# Recognizing a Helix-and-Strand Surface on an NTF2-Family Protein

The target is a nuclear transport factor 2 family protein from Deferribacterales, and the sequence shown may be one domain of it.

Target sequence: MMTPKQIIEHRARLYTEKNGGGVYDLYSENSDLKRFFTDIESFCVRFSEITGESSHAGLNIVKELVKGKLAEVTFIEYFSKEDKILSFFSRSRLILEEGRWRILREEREMSIK

Starting binder, a 71-residue minibinder: ELYTEEEFEIYYDLARIAAFPSAASESRYVTVRVTFEDDDGDPGTRTARFRPSDIFSDDFRERLRRALNAA

Co-folded model of the target and the binder:
Amino acid sequence: MMTPKQIIEHRARLYTEKNGGGVYDLYSENSDLKRFFTDIESFCVRFSEITGESSHAGLNIVKELVKGKLAEVTFIEYFSKEDKILSFFSRSRLILEEGRWRILREEREMSIK
Amino acid sequence: ELYTEEEFEIYYDLARIAAFPSAASESRYVTVRVTFEDDDGDPGTRTARFRPSDIFSDDFRERLRRALNAA
Repeated sequence: MMTPKQIIEHRARLYTEKNGGGVYDLYSENSDLKRFFTDIESFCVRFSEITGESSHAGLNIVKELVKGKLAEVTFIEYFSKEDKILSFFSRSRLILEEGRWRILREEREMSIK
Repeated sequence: ELYTEEEFEIYYDLARIAAFPSAASESRYVTVRVTFEDDDGDPGTRTARFRPSDIFSDDFRERLRRALNAA
């Protein structure tokens, strides 16, 4: 079973691979993401459109807190496009469901230099 | 003027990447913060806040542009 931290690390790998279906599968059925994207095909179309020519450029896990069936992972994620690199400071809340940690919701702040 | 139109298009694309997973989020805001150096070499920022679902509105590009250019 992957830890909350490992779920976020796996998500980063799936972004690098441009694997929208894999990303979708990391989210809880009760997540904000799956409430908005009710089917995997619609998510994958938008994932491809939005990620476009950008590339996942790195991940730095800042903190992992686990309490019972709830977890929060705080991390910095980097994306690049052309000659710009941007960082996202993110807090993801995860819930343990049926033996798997699944992402329930996330908050993000983008920094551009 | 803090950035070119080409740079703005990159910021616009990356703001959408940041907001996309949270489109129906219980969180009401995504924050875009552009960091720059002023004439004295000190860091400064411009900040835009929007709901994640705003990335799908017809006027999001212009709303983001106005927010990031506000003094």

The structures described here are computed models, and every effect on binding is likewise a calculated estimate, not a laboratory measurement.

## The first helix of the binder

Round 1 makes three substitutions in the binder's first helix: I17L, P21E and A23L. Together they are predicted to be strongly beneficial, and all three are carried forward. The starting design has no dependable modelled placement, so its old contacts cannot be described. In the new model, L17 lies against the target's I50, F79 and L86, while L23 meets F36 and F37. E21 forms salt bridges with R11 and R108 and a hydrogen bond to Y15. A plausible reason for the gain is that E21 brings negative charge to a basic patch, though the three changes are not separated.

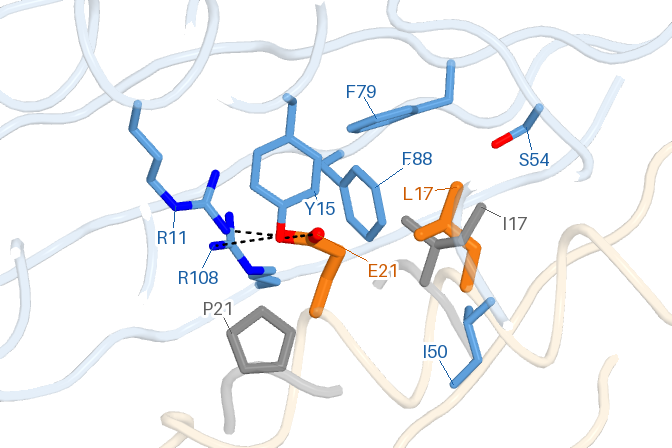
P21E and I17L, with the old side chains in gray, the new ones in orange and target residues including R11, Y15, I50, F79 and R108 in blue. Only one of the repeated predictions is pictured each time, with dashes for its possible hydrogen bonds; the text counts only contacts that most of the models share.

Round 2 substitutes A15L, L17F and A18L, all in the same helix. Predicted affinity falls sharply, and the running best stays as it was. Before the change, L17 sits among I50, F79 and L86, and A18 fits against L86, F88 and M110; A15 only grazes I112. Afterwards the model finds no reliable placement for the binder. All three new side chains are larger, so crowding on this closely packed face is a reasonable inference.

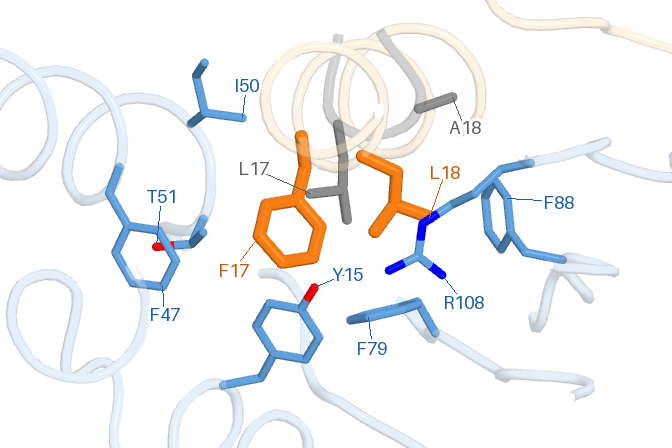
L17F and A18L, drawn with target residues including I50, F79, F88 and R108.

Round 3 tries A18M, F20I and L23Y. The set is predicted to be highly deleterious and is set aside. In the running best, F20 nestles among the target's F37, F43, R46, F47 and I50, and L23 touches F36 and F37. With the substitutions, the docked arrangement is lost. Isoleucine lacks the aromatic ring that F20 offers this phenylalanine-rich pocket, which may contribute, but the round cannot apportion blame.

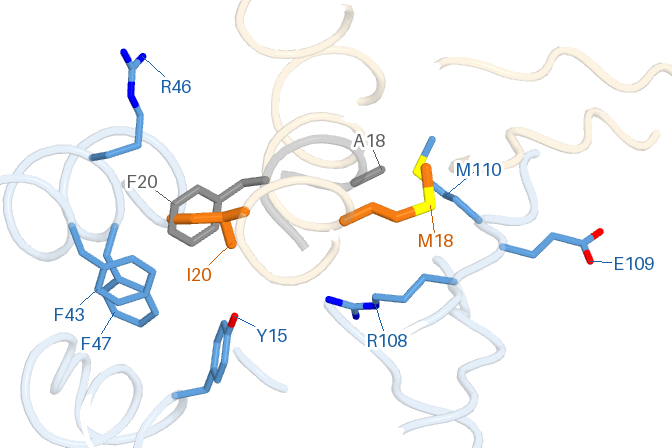
F20I and A18M, drawn with target residues including F43, R46, F47 and M110.

## The helix, the turn and the first strand

Round 4 combines I10V in the first helix, E26G in the loop after it and V32L in the first strand. Predicted affinity rises, and this design becomes the running best. V10 keeps its predecessor's contacts with K81, E82 and K84. E26 gives up salt bridges with R93 and R105, leaving G26 just brushing D32. L32 still covers M110 and I112 and now also reaches S111. Leucine's greater nonpolar reach may help, but the contacts do not show which change matters most.

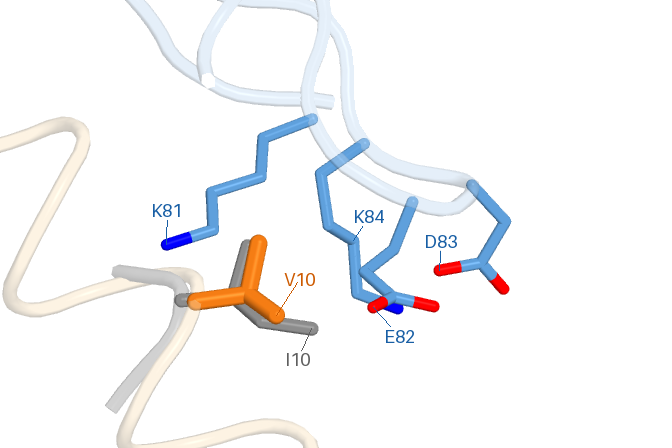
I10V, drawn with the target's K81, E82, D83 and K84.

Round 5 brings together Y12S, D13P and A24L, all in the first helix. The combination is predicted to be deleterious, and the previous design is kept. Position 12 has no lasting target contact either way. D13 loses its salt bridge with K81, and P13 rests against E53 and K81 instead. L24 gains F37 and F43 beside L33, but the backbone hydrogen bond with L33 disappears. Nearby, the unchanged E7 loses its salt bridge with K84. Weaker charge pairing with the target's lysines is the likeliest explanation.

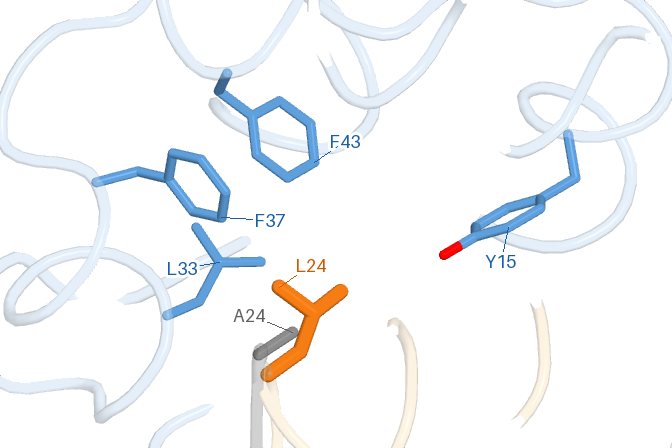
A24L, drawn with the target's Y15, L33, F37 and F43.

Round 6 introduces R16E and L23I in the helix and R33L in the first strand. Predicted affinity drops steeply, and none of the three is retained. R16 had formed a salt bridge with the target's E49 and rested on I50; E16 keeps only a slight touch on I50. I23 meets F36 and F37, while L33 preserves the backbone hydrogen bond with I112 and adds S111. The clearest loss is at position 16, where a negative side chain cannot pair with the like-charged E49.

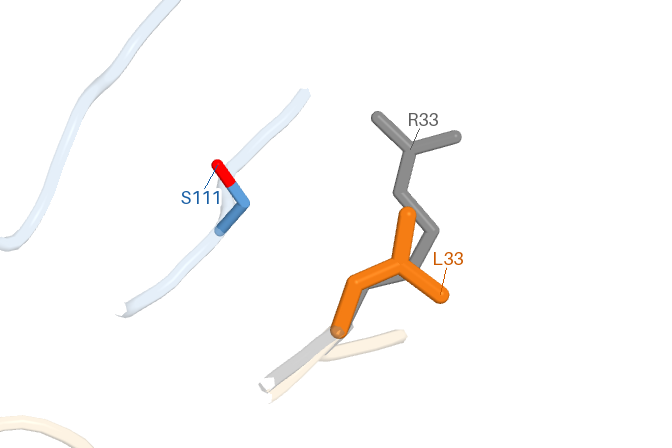
R33L, drawn with the target's S111.

Round 7 applies Y11F and L14V in the helix and V34Q in the strand. These are predicted to be severely deleterious, so the running best is unchanged. Y11 had covered K84 and I112, L14 had spanned K81, K84, L86 and I112, and V34 had met I112. None of these contacts survives in a trustworthy model. Polar glutamine is probably a poor partner for I112, but the changes arrive together and their shares are unknown.

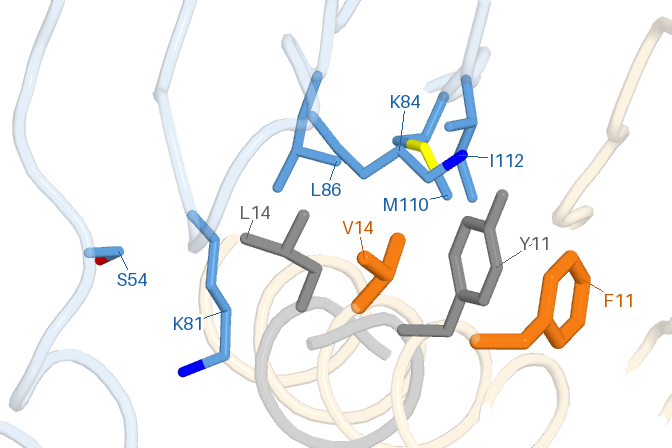
L14V and Y11F, drawn with target residues including K81, K84, L86 and I112.

## The charged rim and its neighbors

Round 8 tests D13P and R16A in the helix, G44Q in the second strand and A70S in a loop near the chain's end. Predicted affinity falls, and the design is not adopted. Positions 44 and 70 lie away from the target before and after. P13 again lacks the bond to K81, A16 lacks the one to E49, and E7 once more parts from K84. New contacts from L14 to F79 and S80 do not offset this. Lost charge pairing is the simplest inference.

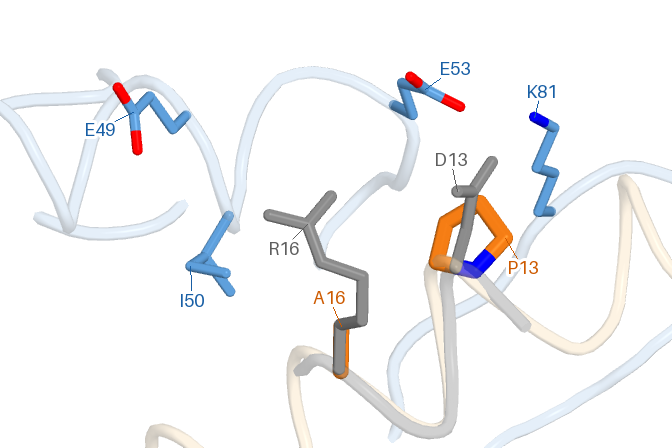
D13P and R16A, drawn with the target's E49, I50, E53 and K81.

Round 9 gathers E6R, S22A and A24L in the helix with T31S in the first strand. The set is predicted to be beneficial, and all four substitutions move into the running best. R6 forms a salt bridge with the target's E82, where E6 had no lasting contact. L24 keeps the backbone hydrogen bond with L33 and extends to F37 and F43. A22 and S31 graze M110 much as before, while the unchanged S25 gains a hydrogen bond to R108. Added nonpolar contact from L24 may help, alongside the new charge pair.

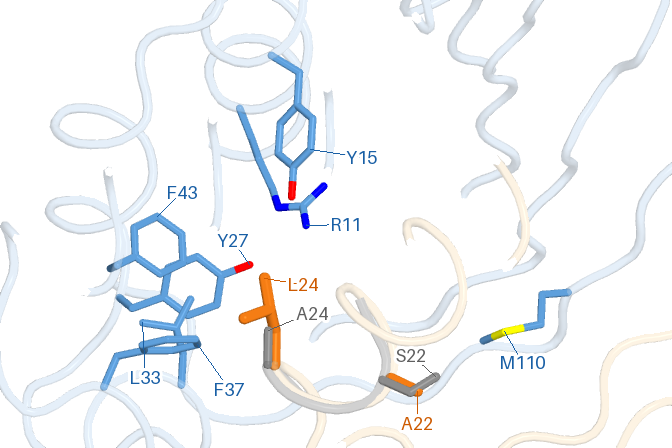
A24L and S22A, drawn with target residues including L33, F37, F43 and M110.

Round 10 makes L14M and A22I in the helix and S31I in the strand. Predicted affinity falls by a large margin, and the running best stands. M14 retains every contact of L14 and adds S80. I22 moves from M110 to R108, and I31 still only skims M110. Elsewhere, L32 loses S111 and V34 loses I112. The bulkier residue 22 may disturb the neighboring strand, but these modest shifts do not fully explain so large a fall.

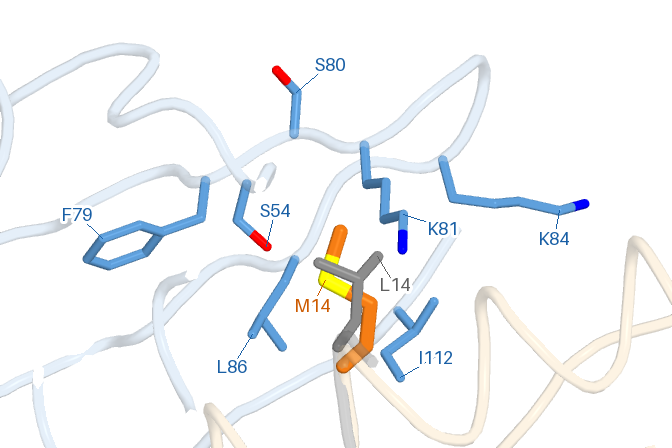
L14M, drawn with target residues including K81, K84, L86 and I112.

Round 11 substitutes D13W and E21W in the first helix, E37Y in the first strand and F56L in the second helix. The result is predicted to be deleterious, and the earlier design remains. W13 still touches K81 but cannot form its salt bridge. W21 lies against Y15, F88 and R108, yet gives up E21's salt bridges with R11 and R108. L56 loses F56's contact with R46, and position 37 stays clear of the target. Replacing acids with neutral rings beside basic residues is a likely cost.

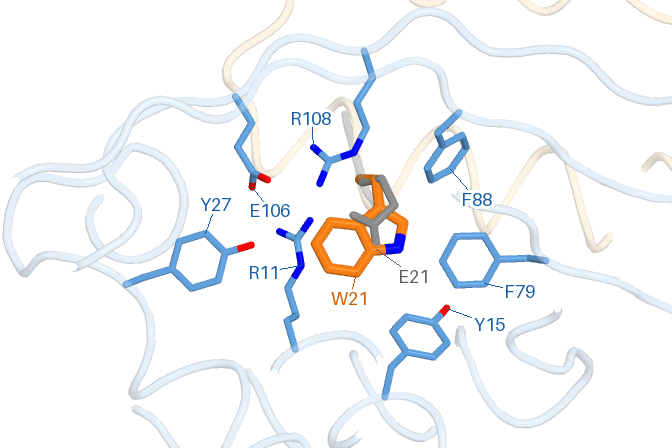
E21W, drawn with target residues including R11, Y15, F88 and R108.

## The lysine patch and the aromatic pocket

Round 12 changes E7I, F20L and A22V, all on the first helix. Predicted affinity collapses relative to the running best, which is retained. E7 had paired with K84, despite lying near the like-charged D83, and F20 had filled the pocket of F37, F43, R46, F47 and I50. The new model gives no dependable arrangement in which to trace these contacts. I7 cannot replace the charge pairing, a plausible contributor among three inseparable changes.

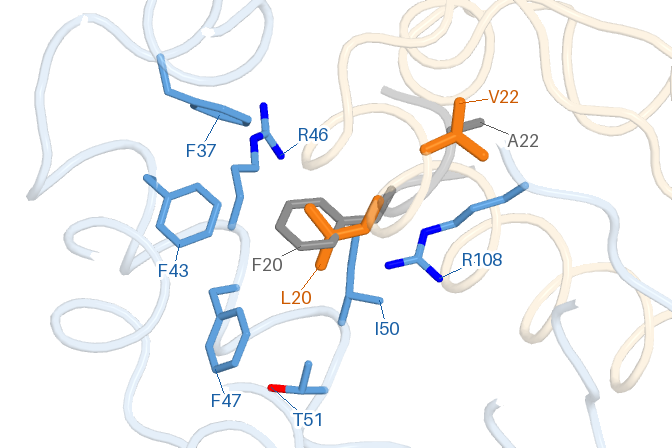
F20L and A22V, drawn with target residues including F37, F43, R46, F47 and I50.

Round 13 places F20P in the helix, G26Y in the loop and R33E in the first strand. This too is predicted to be strongly deleterious, and nothing is carried forward. F20's pocket contacts, G26's light touch on D32 and R33's backbone hydrogen bond with I112 all vanish along with a credible pose. Proline, like the isoleucine and leucine tried earlier, cannot supply an aromatic ring here, though Y26 and E33 may also matter.

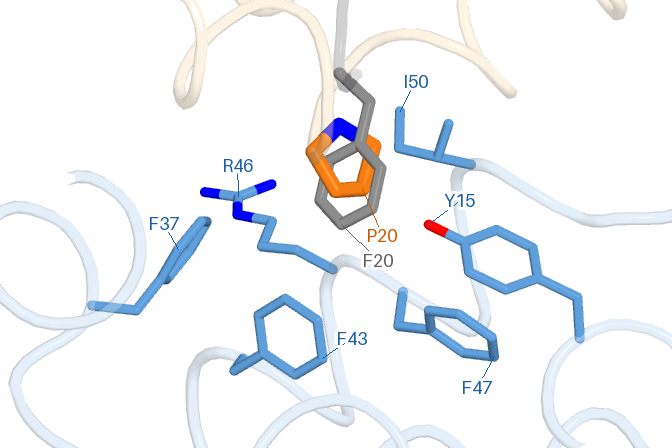
F20P, laid onto the earlier design's pose, with target residues including F37, F43, R46 and F47.

Round 14 pairs E7Q and Y11Q in the helix with V30I in the first strand. Predicted affinity again drops heavily, and the substitutions are dropped. Q7 makes no lasting contact where E7 had bonded to K84. Q11 only skims K84 and I112, which Y11 had covered, while I30 still meets M110 as V30 did. Neutral glutamine cannot make E7's salt bridge, so lost charge is a fair partial reason.

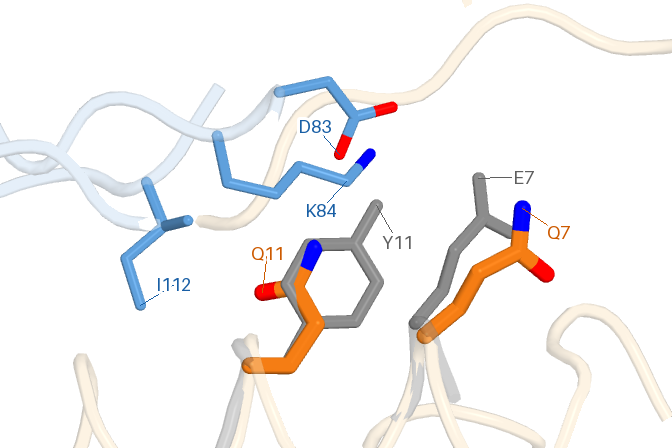
Y11Q and E7Q, drawn with the target's D83, K84 and I112.

## The second helix and the outer positions

Round 15 alters E9D in the first helix, G44Q in the second strand and S53L in the second helix. Predicted affinity improves, and all three substitutions join the running best. Positions 9 and 44 have no lasting target contact before or after. S53 had none either, but L53 now meets F36, and the unchanged Y11 gains a hydrogen bond to K84. Nonpolar leucine suits the aromatic F36, a likely but unisolated source of the gain.

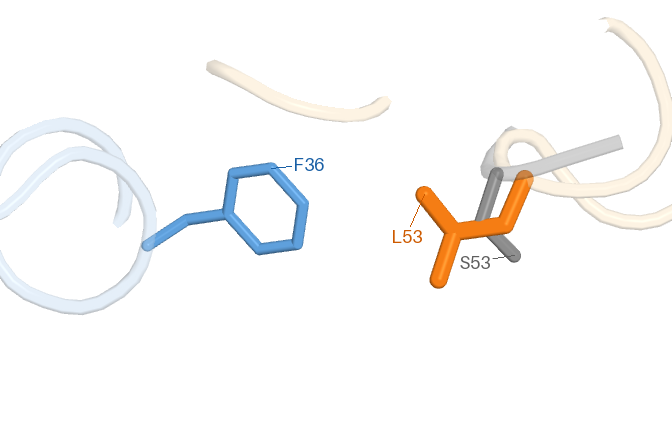
S53L, drawn with the target's F36.

Round 16 tries D13P in the helix, D39P in a loop and P43E in the second strand. The trio is predicted to be deleterious, and the running best holds. E43 gains a salt bridge with K113, which T35 also touches, while position 39 stays out of contact. Against that, P13 forfeits the salt bridge with K81, and E7 loses K84. The lost pairings near K81 and K84 may outweigh the new one.

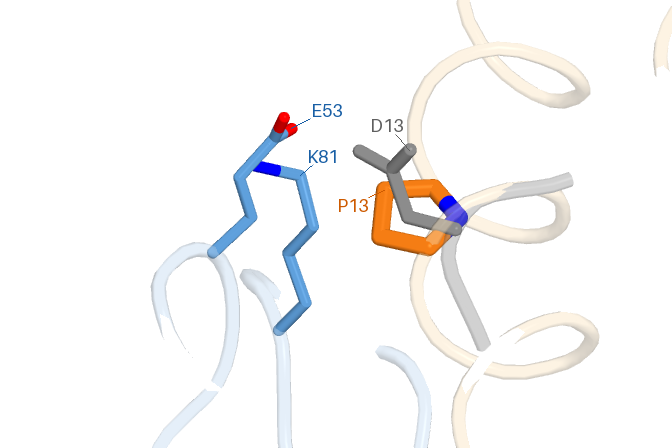
D13P, drawn with the target's E53 and K81.

Round 17 substitutes D13K and L24A in the helix and L32V in the first strand. Predicted affinity falls greatly, and the changes are rejected. K13 sits near the like-charged K81, although R16 gains a salt bridge with E53. A24 recovers the backbone hydrogen bond with L33 but gives up F43. V32 no longer reaches S111, and S25 loses its hydrogen bond to R108. Charge repulsion at position 13 is one plausible cause.

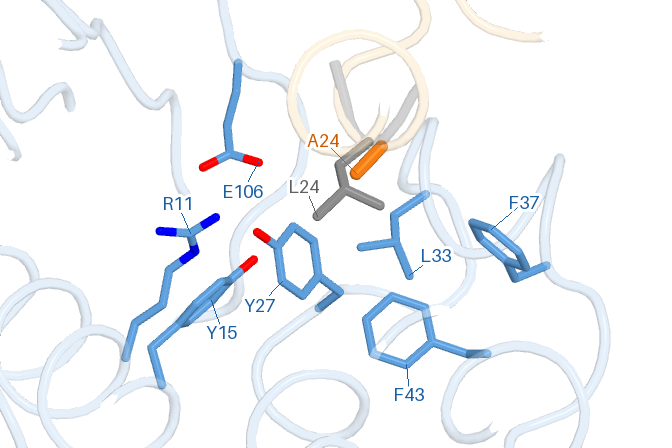
L24A, drawn with target residues including L33, F37, F43 and E106.

## The assembled interface

The best design overall is the one from round 15, with a large predicted improvement over the start and a confidently modelled interface.

Final binder: ELYTEREFDVYYDLARLAAFEALLSGSRYVSLRVTFEDDDGDPQTRTARFRPLDIFSDDFRERLRRALNAA

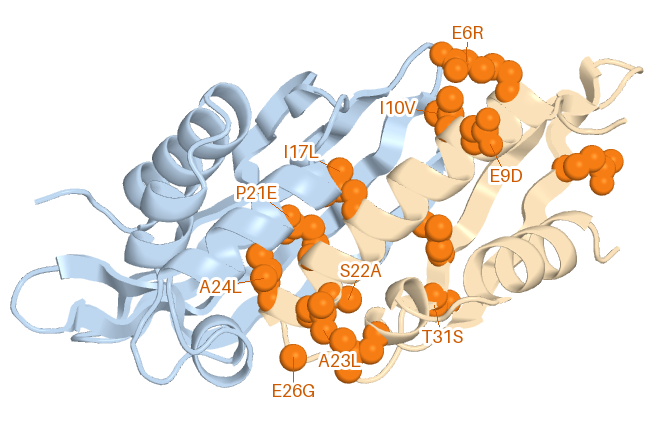
The whole final complex, with the target in pale blue, the binder in pale orange and the side chains that differ from the start as orange spheres.

## What this target wants from a binder

The predictions favor a first helix with a nonpolar face and charged edges. F20 should stay aromatic for the pocket of F37, F43 and F47: every replacement tried coincides with a large loss, though always in company. L17 suits I50, F79 and L86, and small A18 fits beside L86 and M110, where larger residues appear in failed sets. Leucine at 24 looks useful toward L33 and F43, but one set containing it did worse. L14 is best left alone, although the contacts do not explain why methionine fares poorly.

Around that face, the predictions favor acids at 7, 13 and 21, opposite K84, K81 and the R11–R108 pair, and a positive residue at 16, opposite E49. Neutral or oppositely charged replacements there accompany losses. Y11 merits keeping beside K84 and I112.

Small residues seem preferable at 22. In the first strand, V30, L32 and V34 offer nonpolar contact to M110 and I112, while leucine at 53 adds a touch on F36. The main things to avoid are lost charge pairs, added bulk at 18 or 22, and a missing ring at 20. Because substitutions were always tested in groups, each of these lessons remains a computed tendency, not an isolated effect.